# Nanobody variants against ribosomal protein uL23

The target is large ribosomal subunit protein uL23 from Methanococcus maripaludis.

Target sequence: MDAFDVIKTPIVSEKTMKLIEEENRLVFYVERKATKADVRAAIKELFDAEVADINTSITPKGKKKAYITLKDEYNAGEVAASLGIY

Starting nanobody (VHH), numbered sequentially rather than by an antibody scheme: EVQLVESGGGLVKPGGSLRLSCAASGFTLGRLNMFWFRQAPGKEREFVSAIYASGNIKYADSVKGRFTISRDNAKNSLYLQMNSLRAEDTAVYYCVTPRVTGGELLYYWGQGTLVTVSS

All structures and binding outcomes here are computed predictions, with no measurements behind them.

## 1. p.Phe35Asn

The change p.Phe35Asn, in CDR1, is likely a major setback relative to the starting design. Binder Phe35 rests against target Leu46, whereas with Asn35 the binder cannot be placed on the target with confidence. A small polar amide is probably a poor substitute for a ring beside leucine. The starting design is kept.

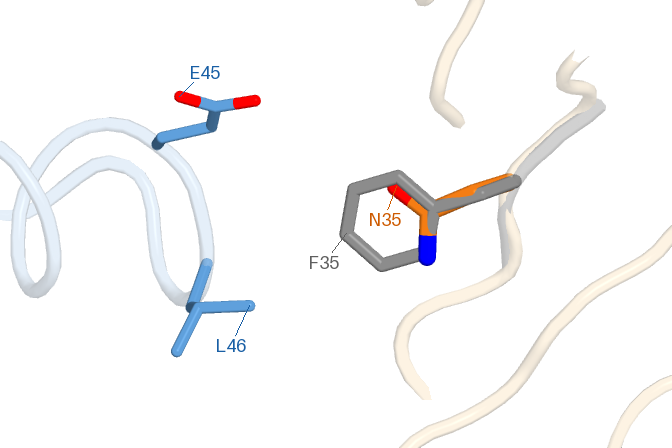
Binder change p.Phe35Asn, with the old side chain in gray, the new one in orange, and target Glu45 and Leu46 in blue. Dashes in these pictures mark polar contacts in a single prediction; the text follows the consensus of the predictions, so the two can differ.

## 2. p.Ala53Gln

With p.Ala53Gln in CDR2, the binder is predicted to roughly match the starting design. Ala53 only grazes target Ser82, while the longer glutamine settles against it. The added contact brings no clear benefit, and Ala53 stays.

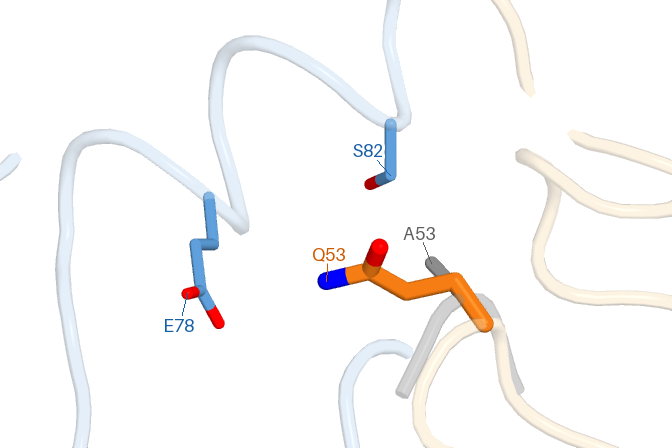
Binder change p.Ala53Gln with target Glu78 and Ser82.

## 3. p.Tyr52Phe and p.Tyr107Asp

Together, p.Tyr52Phe and p.Tyr107Asp appear to impair predicted binding. In CDR2, Tyr52 lies along target Glu45, Leu46, Phe47 and Asp48 and hydrogen-bonds to the Glu45 backbone. Phenylalanine, lacking the hydroxyl, loses Glu45 but keeps the rest.

In CDR3, Asp107 still meets target Phe4, though it sets a charge where an aromatic ring was. Phe4 also loses binder Trp109 and gains binder Pro98 as a neighbor. Either change could be responsible, and neither is kept.

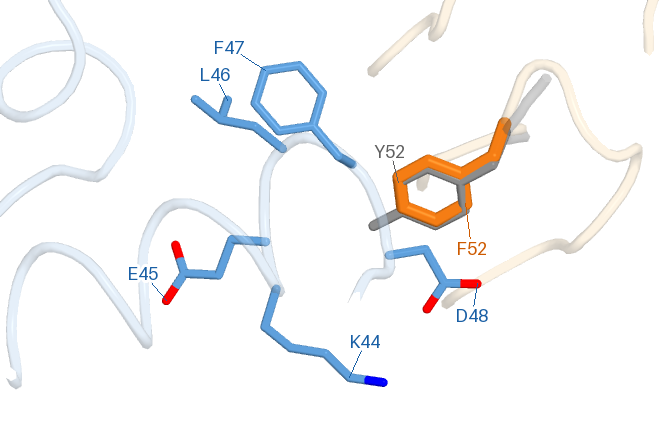
Binder change p.Tyr52Phe with target Lys44 through Asp48.

## 4. p.Leu32Val and p.Glu104Ile

Computed for p.Leu32Val with p.Glu104Ile: tighter binding to the target. Before and after, binder position 32 in CDR1 only brushes target Ser82, and position 104 in CDR3 only brushes target Thr9.

The differences lie nearby. Binder Leu105 gains packing and a backbone hydrogen bond with Thr9, while binder Asn33 loses its hydrogen bond to Ser82 and binder Val100 its packing against target Leu83. CDR3 may sit better along the target strand, but neither change can be credited alone. Both are carried forward.

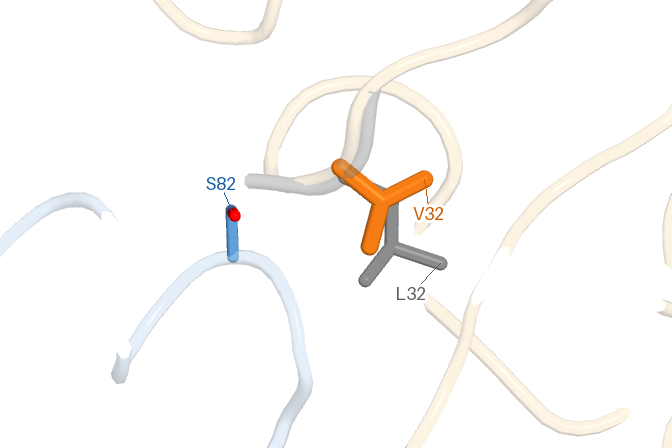
Binder change p.Leu32Val with target Ser82.

## 5. p.Lys58Asp

Relative to the best design so far, p.Lys58Asp is predicted to be highly detrimental to binding. Neither residue at this CDR2 position holds a steady contact with the target, although binder Phe35 loses a contact it has with target Phe4 in design 4. The contacts do not readily explain so large an effect. One possibility is that aspartate is repelled by nearby target Asp48. Lys58 stays.

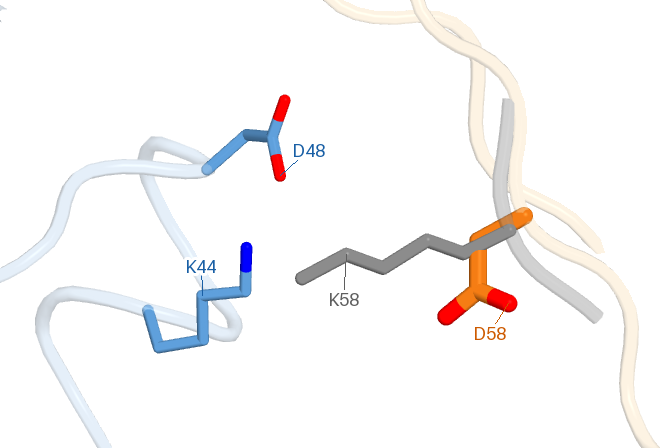
Binder change p.Lys58Asp with target Lys44 and Asp48.

## 6. p.Tyr52Leu

In the p.Tyr52Leu variant, the binder's modelled hold on the target is much weaker. Tyr52 spans target Glu45 through Asp48 and bonds to the backbone there, while the leucine variant yields no reliable bound structure. Leucine has neither the flat ring nor the hydroxyl, which suggests that hydrophobicity alone is not enough here. The change is dropped.

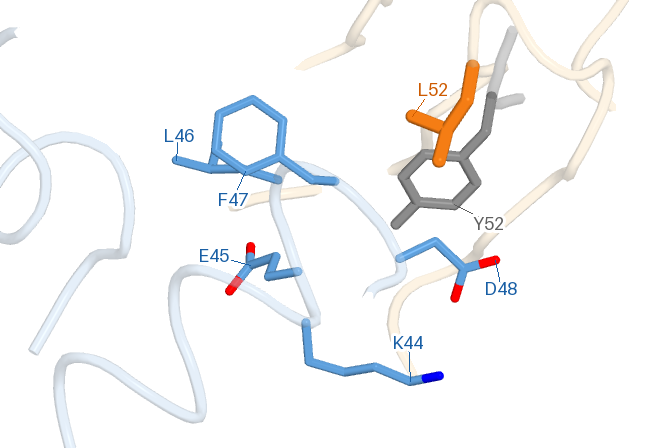
Binder change p.Tyr52Leu with target Lys44 through Asp48.

## 7. p.Arg99Thr

The CDR3 change p.Arg99Thr is likely a setback. Arg99 makes only glancing contact with target Leu83 and Gly84, and threonine forms a hydrogen bond to the Leu83 backbone. The contacts alone do not account for the decline, though a new hydrogen bond may fail to repay the cost of stripping water from its partners. Design 4 remains the best so far.

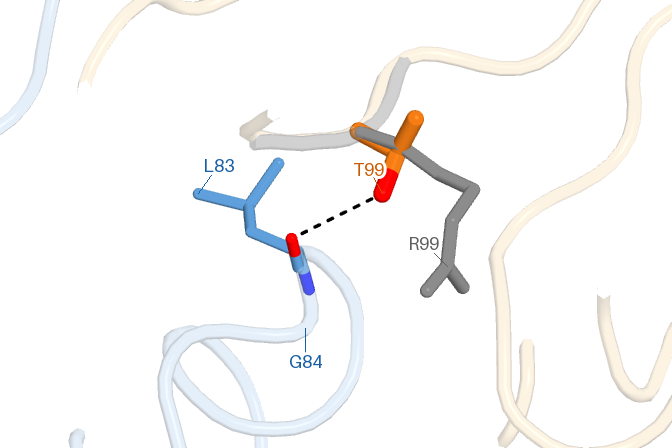
Binder change p.Arg99Thr with target Leu83 and Gly84.

## 8. p.Arg99Leu

With p.Arg99Leu in place, the binder is predicted to outbind the best design so far. Leucine nestles against target Leu83, which arginine hardly reaches, and binder Asn33 regains its hydrogen bond to target Ser82. Taken with the threonine result, this suggests that position 99 benefits more from nonpolar packing than from a polar group. Leu99 is carried forward.

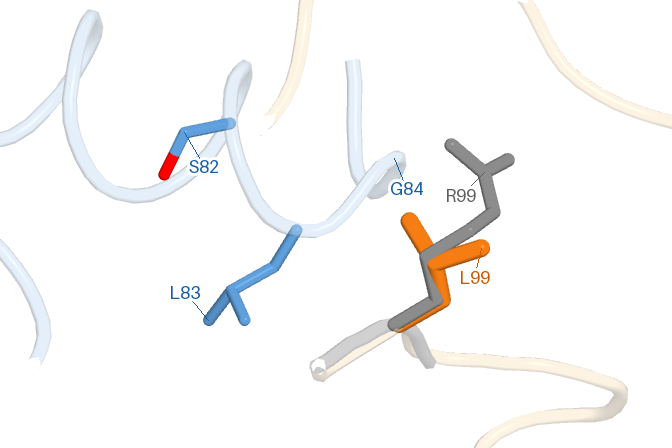
Binder change p.Arg99Leu with target Ser82, Leu83 and Gly84.

## 9. p.Tyr52Ile

The change p.Tyr52Ile appears to impair predicted binding severely. Of the target stretch that tyrosine covers, isoleucine reaches only Asp48, and the hydrogen bond to the Glu45 backbone is gone. Binder Lys58 gains contact with Asp48, but binder Asn33 loses its bond to target Ser82. As with leucine, a shorter aliphatic side chain seems unable to stand in for the ring. Tyr52 stays.

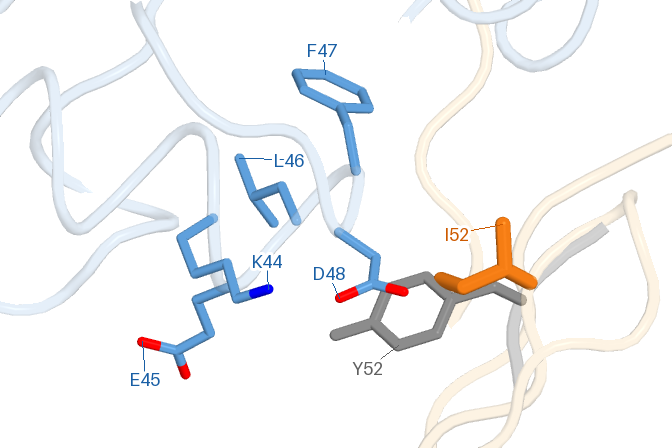
Binder change p.Tyr52Ile with target Lys44 through Asp48.

## 10. p.Tyr52Met and p.Tyr107Leu

Computed for p.Tyr52Met with p.Tyr107Leu: much weaker binding. Met52 retains only target Asp48. Leu107 still touches target Phe4, but cannot supply the hydrogen bond that Tyr107 makes to the backbone of target Ile7 in design 8.

Binder Leu105 also loses its packing and backbone bond with target Thr9, and binder Asn33 its bond to target Ser82. New contacts from binder Lys58 to target Asp48 and binder Val100 to target Leu83 do not compensate. The effects of removing each tyrosine cannot be separated here, and both changes are dropped.

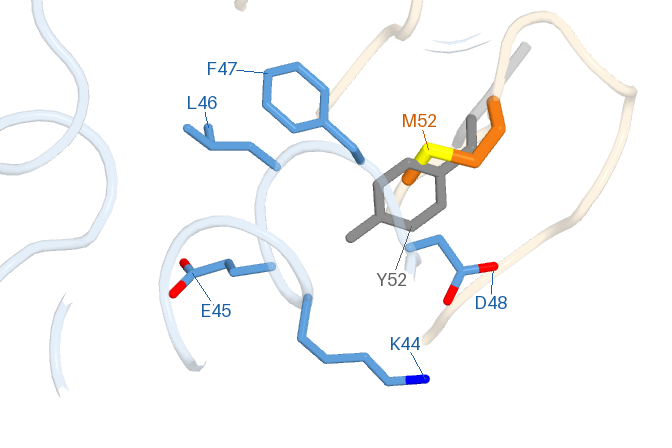
Binder change p.Tyr52Met with target Lys44 through Asp48.

## 11. p.Phe35Asn

Applied this time to design 8, p.Phe35Asn is again likely a major setback. Here Phe35 lies against both target Phe4 and Leu46, while asparagine keeps only a faint contact with Phe4. The same result in a different background supports the idea that this nonpolar patch needs a large hydrophobic partner. Phe35 stays.

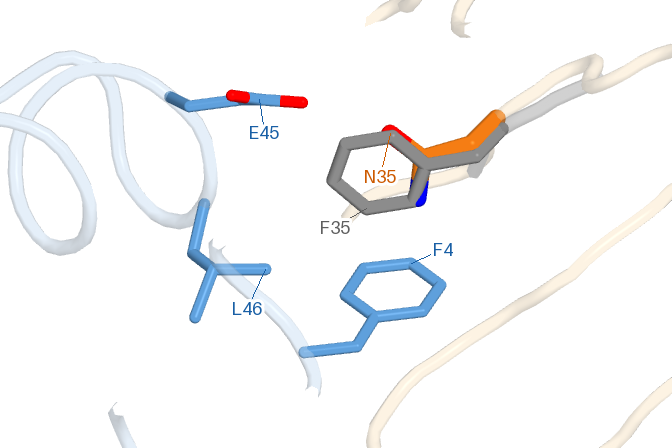
Binder change p.Phe35Asn with target Phe4, Glu45 and Leu46.

## 12. p.Lys58Asn and p.Pro98Trp

In the variant with p.Lys58Asn and p.Pro98Trp, the binder's predicted hold is far weaker. Lys58 lightly touches target Glu45, and Asn58 has no lasting contact. In CDR3, Pro98 sits against target Leu83, while tryptophan also reaches target Ile7, Leu46 and Phe47.

Meanwhile, binder Asn33 loses its bond to target Ser82, and binder Trp109 leaves target Phe4. The bulky indole may win its contacts by displacing others, but losing the lysine could also matter. Neither change is kept.

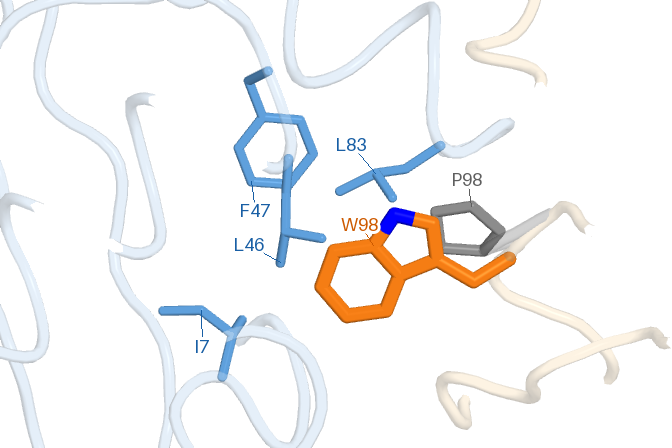
Binder change p.Pro98Trp with target Ile7, Leu46, Phe47 and Leu83.

## 13. p.Val32Ser

The change p.Val32Ser is likely a wash. Valine and serine both just skim target Ser82, so polarity seems to matter little at this lightly engaged CDR1 position. Val32 stays, and design 8 remains the best so far.

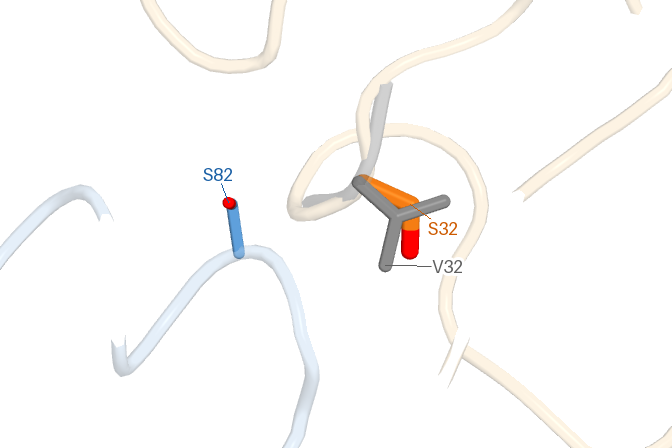
Binder change p.Val32Ser with target Ser82.

## 14. p.Leu105Phe

With p.Leu105Phe in CDR3, the binder is expected to outbind the best design so far. Leu105 runs along target Ile7, Lys8, Thr9 and Pro10. Phenylalanine gives up Ile7 and the backbone hydrogen bond to Thr9, but still covers Lys8 through Pro10 and extends to target Leu83. Binder Val100 no longer touches Pro10. Bridging the target's strand and helix with one ring plausibly outweighs these losses, and Phe105 is carried forward.

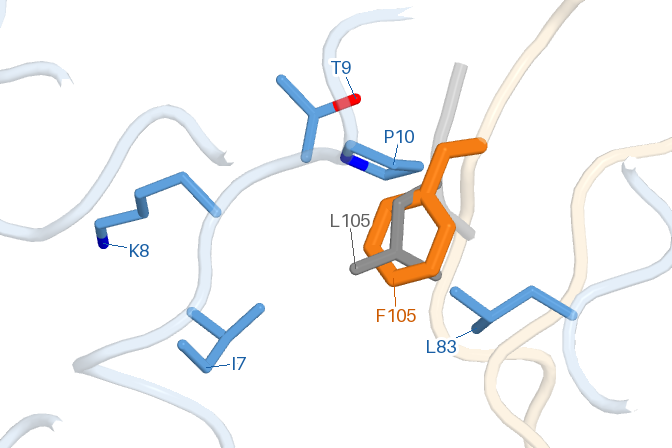
Binder change p.Leu105Phe with target Ile7 through Pro10 and Leu83.

## 15. p.Tyr107Met

The change p.Tyr107Met appears to impair computed binding sharply. Tyr107 combines packing against target Phe4 with a hydrogen bond to the backbone of target Ile7. Methionine keeps Phe4 and adds target Leu46, but loses that bond.

Binder Val32, Tyr52 and Trp109 also lose their packing against target Ser82, Leu46 and Phe4, respectively. The rigid, hydrogen-bonded ring may help seat the surrounding interface in a way a flexible chain cannot. Tyr107 stays.

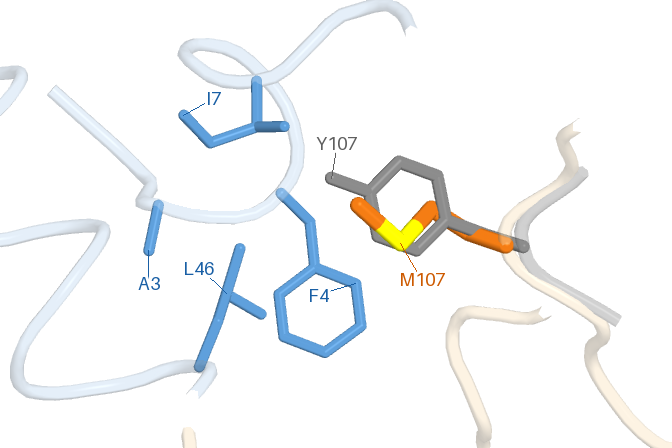
Binder change p.Tyr107Met with target Ala3, Phe4, Ile7 and Leu46.

## 16. p.Phe105Trp

Computed for p.Phe105Trp: far weaker binding to the target. Although larger than phenylalanine, tryptophan keeps only target Thr9 and Pro10, losing Lys8 and Leu83. Binder Asn33 also loses its hydrogen bond to target Ser82. The indole probably has the wrong size or shape to bridge strand and helix, and the change is dropped.

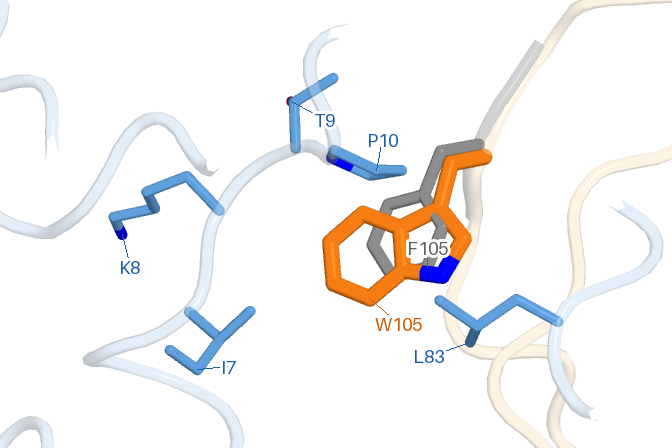
Binder change p.Phe105Trp with target Ile7 through Pro10 and Leu83.

## The best design overall

Design 14 ranks highest and is predicted to bind far better than the starting design, with a confidently modelled interface. It carries p.Leu32Val, p.Arg99Leu, p.Glu104Ile and p.Leu105Phe.

Its sequence: EVQLVESGGGLVKPGGSLRLSCAASGFTLGRVNMFWFRQAPGKEREFVSAIYASGNIKYADSVKGRFTISRDNAKNSLYLQMNSLRAEDTAVYYCVTPLVTGGIFLYYWGQGTLVTVSS

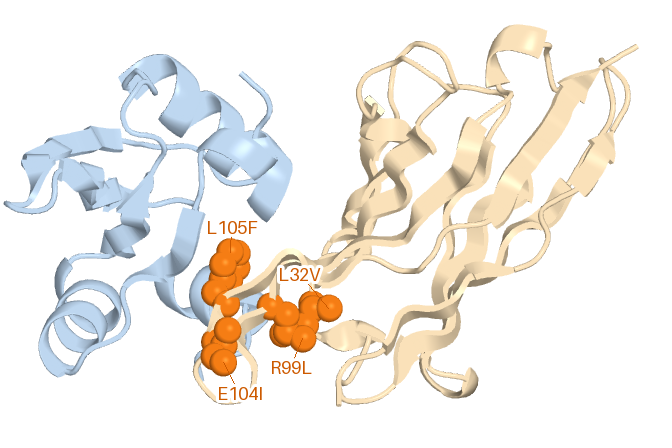
The whole final complex, with the target in pale blue, the binder in pale orange and the side chains that differ from the start as orange spheres.

## What this target wants from a binder

The predictions favor a hydrophobic, largely aromatic face over target Phe4, Leu46 and Leu83. Binder Phe35, Phe37, Val96, Tyr107 and Trp109 gather around Phe4, with Phe35 also reaching Leu46. Tyrosine is favored at binder positions 52 and 107, where it both packs and hydrogen-bonds to the target backbone. Near Leu83, leucine does best of the residues tried at binder position 99, and phenylalanine at 105.

Polar contacts complete the modelled interface. Binder Arg45 pairs with target Asp2 and Asp5, binder Asn56 and Lys58 engage target Asp48, binder Asn33 bonds to target Leu46 and Ser82, and binder Val100 shares a backbone hydrogen bond with Leu83. Of these binder positions, only 58 is varied, and the predictions favor keeping its lysine.

They argue against a small polar residue at binder position 35, aliphatic side chains at 52 or 107, a negative charge at 58, threonine at 99 and tryptophan at 105. Tryptophan at 98 is suspect, though never tried alone. Positions 32 and 53 tolerate the changes tried. Extra contact is not enough in itself: the predictions favor side chains that fit their site while leaving the aromatic anchors in place.